The target is a universal stress protein from Clostridiaceae.

Target sequence: MKKILIAYDGSKYANKALFKGSEIAEKFGSDLKILYVIDDTPYRKGLIEADAAFQKLKEAVLEKSQEILEKGLKNLENFSGKIDSAIEFGHPAHKIIDVAEKEEMDLIVMSNRGLGSFQKVMLGSVSHKVLSHSKVPVLIVK

Starting minibinder: PSKEEMERAQKEFEENLALAKRVMKEMRKLDKDGSVVGVAVKGPYGNFVRVVDGKQEISEERL

Here is the predicted structure of the unmutated complex.
């Protein structure tokens, strides 16, 4: 097992997934990729991407996402392997599956809950879609 | 699906399942706070199977 993808959104659940993903990566001598996906579905449905006010909103969301990702990455400063990270705009489940396939990830690590989840045993919509379509194993952290 | 396609899907499932079991074996040692739910693997018949080890026995169940 050489490459592990961790889905991250800055939530407390994603931080647990980040920590557990880094622990298993150390055991297997794996490299990490931390992927933060900004859900842009509302923007694409409205066909408003050319709106200048909307482009300013996307820039602000990107800046905040970069800060969140940077804070998460500080928790990995003692990790022995290589760490790559990316912020992508798109449908979260689709982007996670696409990156895992294109970059030949061996394992996906994610929480069963993200921002807005409240049920202990219920999968979030993103994790459910990833589980349903992933060609690689998916480690679920609560 | 062809016989060859089913055989390949079965082999890929078995390889992914073997990896999932190895991951859960190590996570059993590392997961002191019980945060790990398990590892899910897509089955060859459009189902998926979970390897579960949250201080319980490993389960290979269909959904």
């Amino acid at each position: 097992m050489k490459k592990i993808l961790i889905a991250y959104d800055g939530s407390k659940y994603a931080n647990k997934a980040l920590f557990k993903g880094s622990e298993i990566a150390e055991k297997f001598g794996s490299d990490l990729k931390i992927l933060y996906v900004i859900d842009d579905t509302p923007y694409r449905k409205g066909l408003i991407e050319a709106d200048a006010a909307f482009q300013k909103l996307k820039e602000a969301v990107l800046e905040k996402s970069q800060e969140i990702l940077e804070k998460g990455l500080k928790n990995l400063e003692n990790f022995s392997g290589k760490i790559d990270s990316a912020i992508e705009f798109g449908h979260p489940a689709h982007k996670i599956i696409d990156v895992a396939e294109k970059e030949e990830m061996d394992l996906i690590v994610m929480s069963n809950r993200g921002l807005g989840s409240f049920q202990k045993v219920m999968l979030g919509s993103v994790s459910h879609k990833v589980l349903s379509h992933s060609k690689v194993p998916v480690l679920i952290v609560k | 699906p062809s016989k060859e396609e089913m055989e390949r899907a079965q082999k890929e499932f078995e390889e992914n399942l073997a990896l999932a079991k190895r991951v859960m074996k190590e996570m059993r040692k590392l997961d002191k706070d019980g945060s790990v739910v398990g590892v899910a693997v897509k089955g060859p018949y459009g189902n998926f199977v979970r390897v579960v080890d949250g201080k319980q026995e490993i389960s290979e169940e269909r959904l």

Every structure and every effect on binding described here was predicted by computation, not measured.

## M27Q + D33E

The binder's M27, in its first helix, lay against target K20 and I24, while D33, in the following loop, formed a salt bridge with K20. The predicted call on M27Q + D33E was worse binding. Q27 kept only I24, and E33 lost the bridge. Loosening the hold on K20 probably hurt, though either substitution could have been responsible.

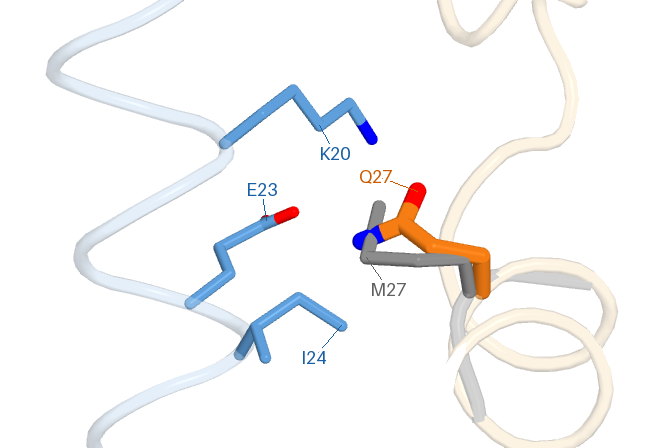
M27Q beside target K20, E23 and I24, with the old side chain gray, the new one orange and target residues blue. Throughout, dashed lines are the polar contacts of just the one model drawn; only those that persist from model to model count as bonds in the text.

## S35A

Binder loop residue S35 rested against target K20 and made a backbone hydrogen bond with K142. S35A was predicted to leave binding about the same. Alanine gave up the K20 contact but kept the backbone bond, suggesting that the serine hydroxyl contributed little.

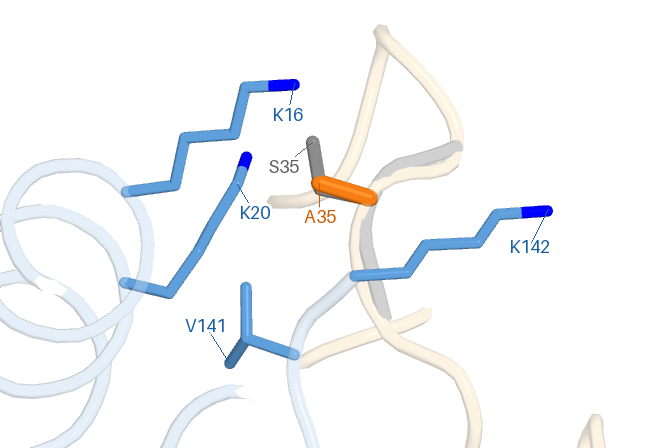
S35A with target K16, K20, V141 and K142.

## L30V + F48H

The binder's helical L30 touched target E23, I24 and K27, and F48, on its second strand, touched L131. In the L30V + F48H mutant, predicted recognition of the target was intact. The shorter V30 reached only E23, while H48 met L131 and S132 and hydrogen-bonded to the L131 backbone. A loss and a gain may have cancelled.

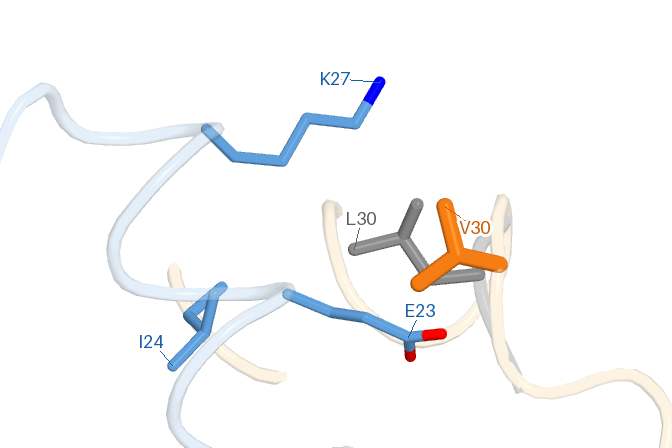
L30V with target E23, I24 and K27.

## L19I + D31E

L19, in the binder's first helix, sat against target M1 and P137, and loop residue D31 paired with K20. For L19I + D31E, the computed verdict was far worse binding. I19 lost M1, and neighboring contacts fell away too. E31 still bridged to K20, but its longer side chain brought a negative charge close to target E23, a plausible source of repulsion.

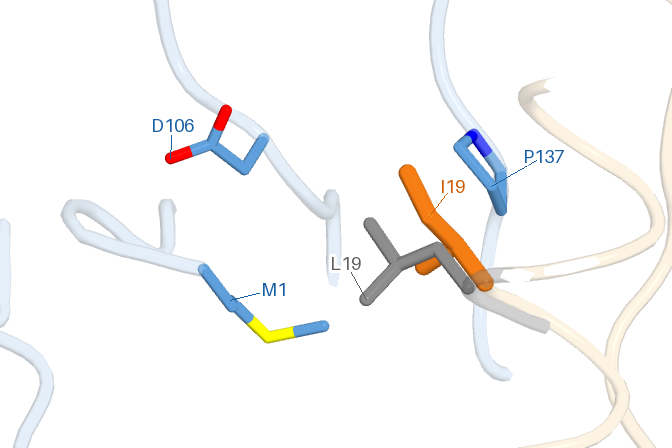
L19I with target M1, D106 and P137.

## L19I + F48L

This mutant again replaced the binder's L19, which touched target M1 and P137, along with F48, which touched L131. The predicted effect of L19I + F48L was neither stronger nor weaker binding. I19 again lost M1, and L48 only grazed L131. Since isoleucine was tolerated here, suspicion for the previous mutant's large drop fell on D31E, although that was never tested alone.

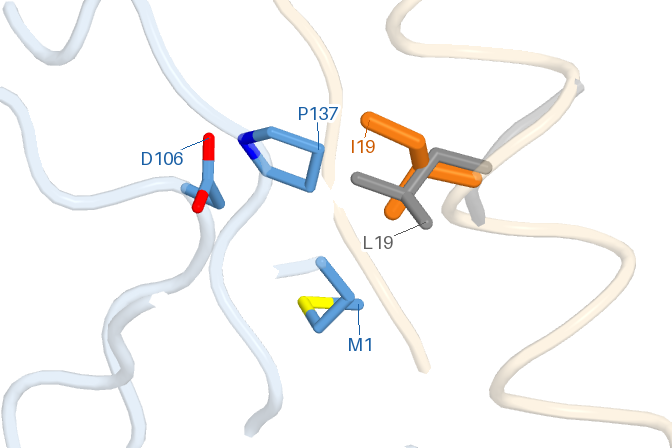
L19I near target M1, D106 and P137.

## S35Y + V36L

The binder's S35 and V36 both leaned on target K20, with S35 also bonded to the K142 backbone. With S35Y + V36L, modelled recognition was far poorer. The backbone bond survived, but both residues left K20, L36 merely brushed I140, V141 and K142, and binder D33 lost its salt bridge. The extra bulk probably disturbed the loop's fit around the lysine.

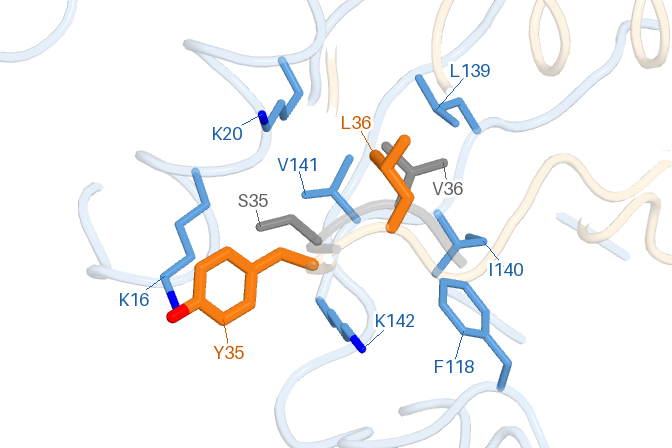
S35Y + V36L with target K16, K20 and L139 through K142.

## D33I

The binder's D33 offered a negative charge to target K20. D33I came out worse in the prediction. Isoleucine cannot form a salt bridge, and it found no lasting contact instead. Binder D31 picked up some packing against K20, but that apparently did not replace the lost charge pair.

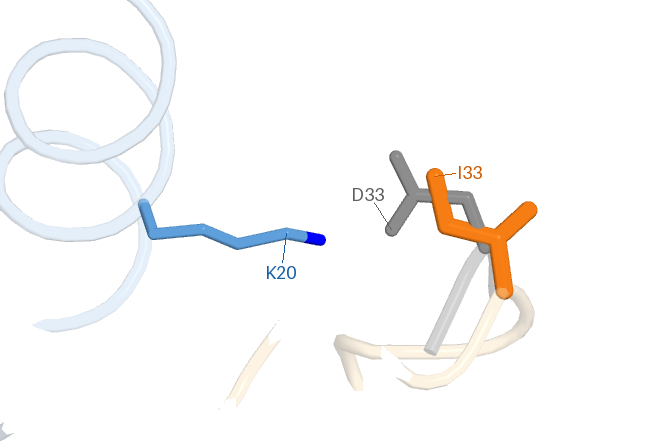
D33I beside target K20.

## V39L

V39, on the binder's first strand, nestled against target P137 and L139. V39L was expected to weaken binding. Leucine kept both and also reached L107 and V138, while binder E26 lost target I24. More contact did not mean a better fit: valine's compact, beta-branched shape suits a strand, and the larger residue may have nudged the helix.

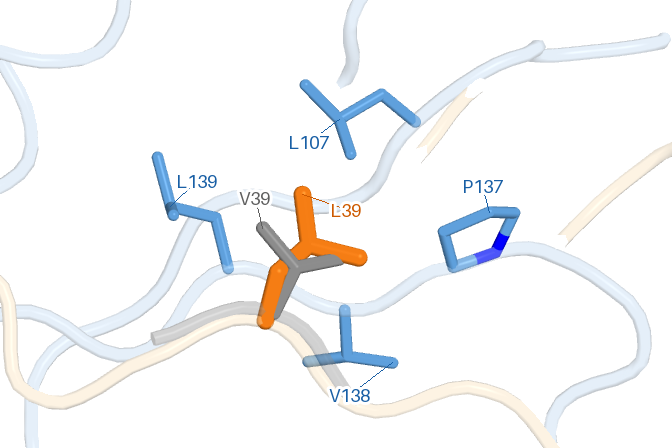
V39L with target L107, P137, V138 and L139.

## L30F + K42E

The binder's L30 lay across target E23, I24 and K27, while K42, on the first strand, skimmed S132, H133 and S134. In the L30F + K42E mutant, predicted recognition was poorer. F30 lost I24, as did binder V23 and E26, and E42 only brushed S134 and K135. The ring may have unseated the helix, but the charge reversal could also have contributed.

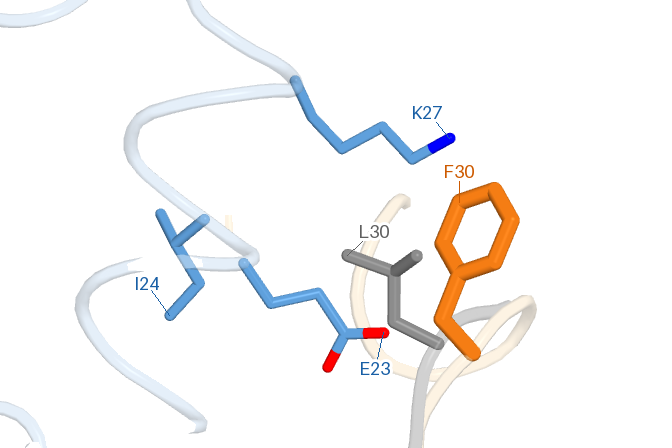
L30F with target E23, I24 and K27.

## D33E + S35D

In the binder's loop, D33 bridged to target K20, and S35 touched K20 and bonded to the K142 backbone. The predicted call on D33E + S35D was better binding, and this mutant became the running best. E33 held the K20 bridge this time, while D35 kept serine's contacts and added a salt bridge with target K16. Engaging another lysine without much added bulk likely helped, though neither substitution was tried alone.

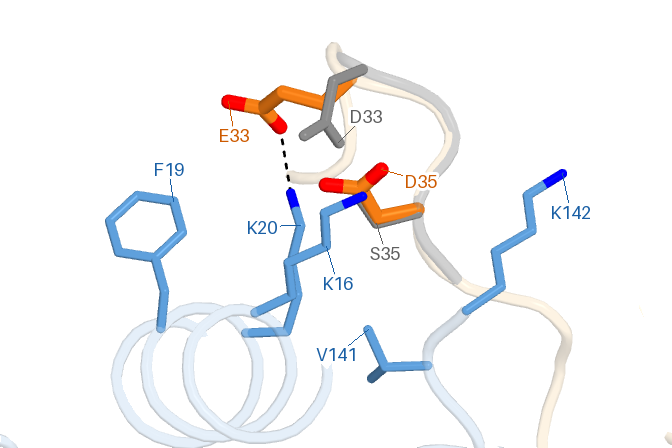
D33E + S35D with target K16, F19, K20 and K142.

## N16L + E33A

In the running best, helical N16 hydrogen-bonded to the backbone of target K135 and touched P137, while E33 paired with K20. The predicted effect of N16L + E33A was weaker binding. L16 kept P137 but had no polar group for the hydrogen bond, and A33 lost the salt bridge. Either loss could have mattered, and the latter echoed D33I.

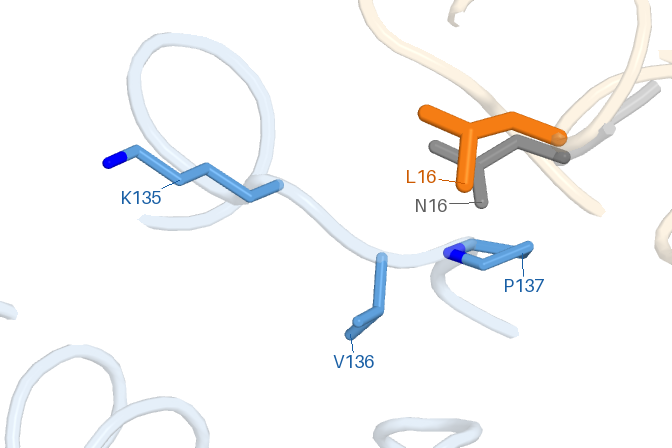
N16L with target K135, V136 and P137.

## G46T + Q56G

Neither the binder's G46, in a loop, nor Q56, on its third strand, touched the target consistently. In the G46T + Q56G mutant, computed recognition was better, and both substitutions joined the running best. The new residues made no lasting contacts either. Elsewhere, binder K42, V51 and L63 gained target S132, F118 and H128 respectively, while F48 lost L131 and S132. The binder's sheet may have settled differently, an indirect effect that could not be assigned to either substitution.

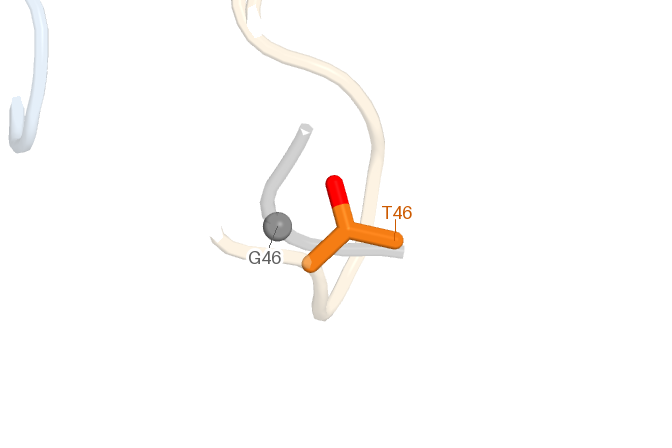
G46T, with no target residue close enough to be drawn.

## G38M + E61F

The binder's G38 made a backbone hydrogen bond with target I140, and E61, on the third strand, lightly touched F118 and Q119. The prediction for G38M + E61F was worse binding than the running best. M38 kept the bond and added side-chain contact with L123 and I140, and F61 met K120. However, binder V39 lost P137 and V51 lost F118, so the added bulk may have displaced existing packing.

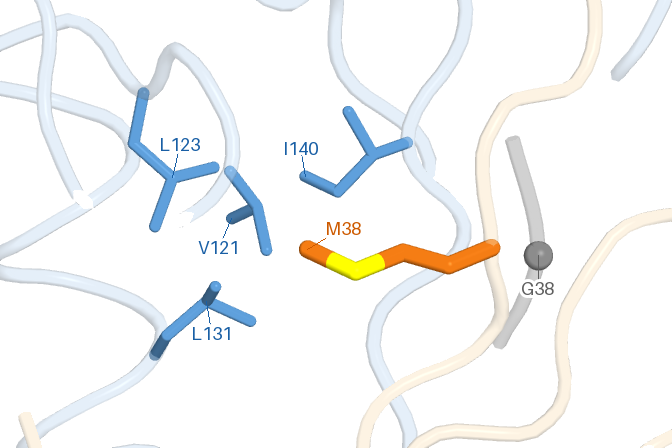
G38M with target V121, L123, L131 and I140.

## V39Y

The binder's V39 still sat against target P137 and L139. V39Y was predicted to weaken binding. Tyrosine added L107, but the binder's helix paid for it: N16 lost its hydrogen bond to K135, V23 lost M1 and M27 lost K20. As with leucine, a larger side chain seemed to crowd a spot that valine already filled.

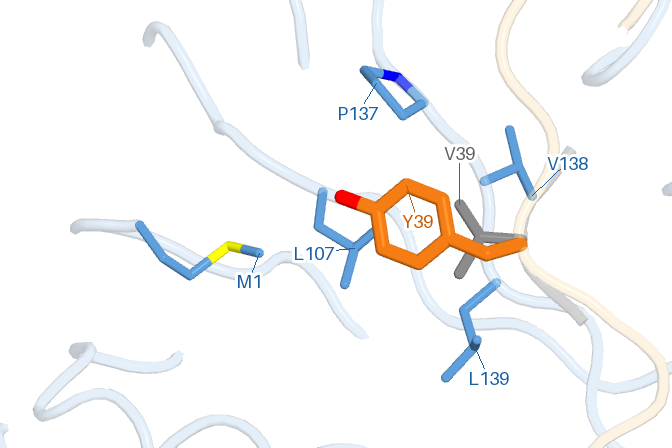
V39Y with target M1, L107, P137, V138 and L139.

## G43I

G43, in the loop after the binder's first strand, had no persistent contact with the target. With G43I, modelled recognition was better, and the substitution entered the running best. Isoleucine did not engage the target either, so the contacts left the gain unexplained. Replacing a flexible glycine may have steadied the loop.

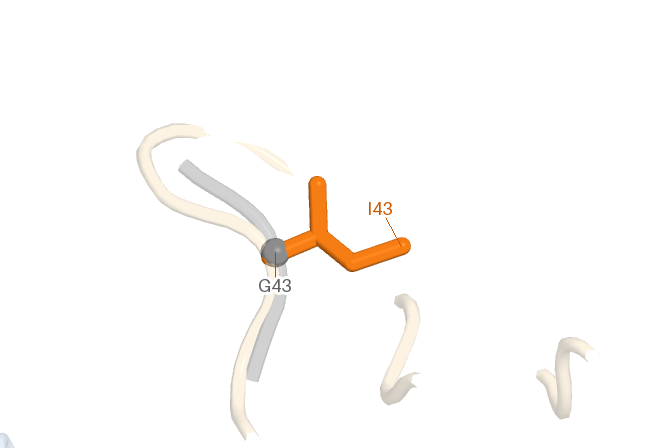
G43I, with no target residue near enough to be shown.

## M24A

M24, in the binder's first helix, only grazed target L139. The predicted call on M24A was no real difference, so it was not kept. Alanine made no lasting contact. Binder V39 lost P137 and L139, while L19, V23 and E26 gained P137, L107 and I24 respectively, shifts that may have balanced out.

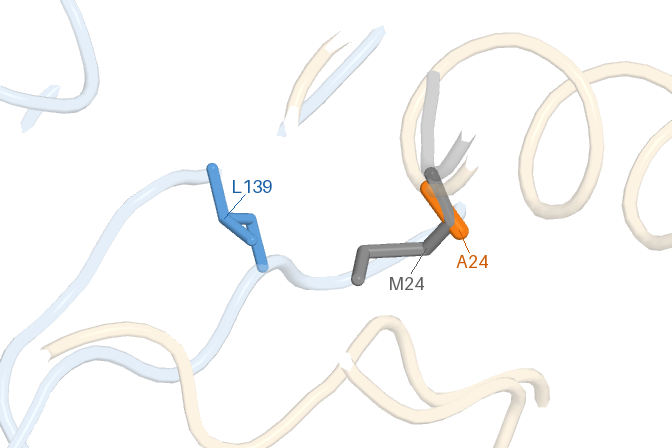
M24A beside target L139.

## What the target wants

The best design overall carried D33E + S35D + G43I + G46T + Q56G. It was predicted to bind far better than the start, with a confidently modelled interface.

Final minibinder: PSKEEMERAQKEFEENLALAKRVMKEMRKLDKEGDVVGVAVKIPYTNFVRVVDGKGEISEERL

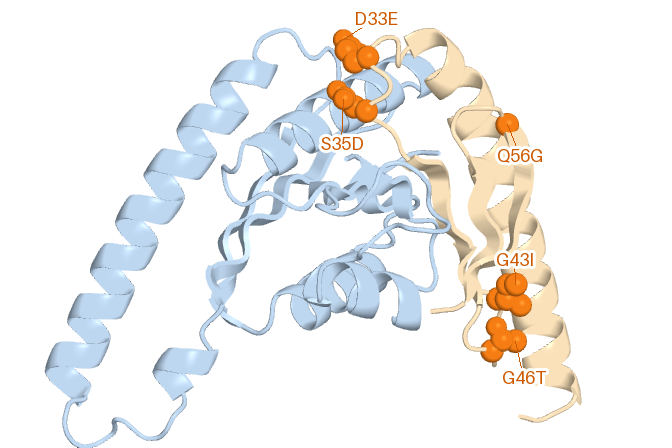
The final complex, with the target pale blue, the binder pale orange and side chains that differ from the start as orange spheres.

The predictions favor a binder strand that pairs with the target's, with binder V37, G38 and A40 making backbone bonds to target I140 and V138. Small residues suit this strand: valine at 39 beat leucine and tyrosine, and methionine at 38 appeared in a poorer mutant. Alongside, the binder's helix should present hydrophobic residues at 19, 23, 27 and 30 to target M1, I24 and F28, and keep N16 for the K135 backbone.

In the binder's loop, the predictions favor acids facing target K20 and K16: aspartate at 31, aspartate or glutamate at 33, and aspartate at 35. They argue against removing the charge at 33 and, less certainly, against bulk at 35 and 36 or a longer acid at 31 that approaches target E23.

Finally, binder V49, V51 and E61 covered target F118 in the favored design. Its I43, T46 and G56 made no lasting target contacts, so positions that may shape the binder's own fold deserve attention too.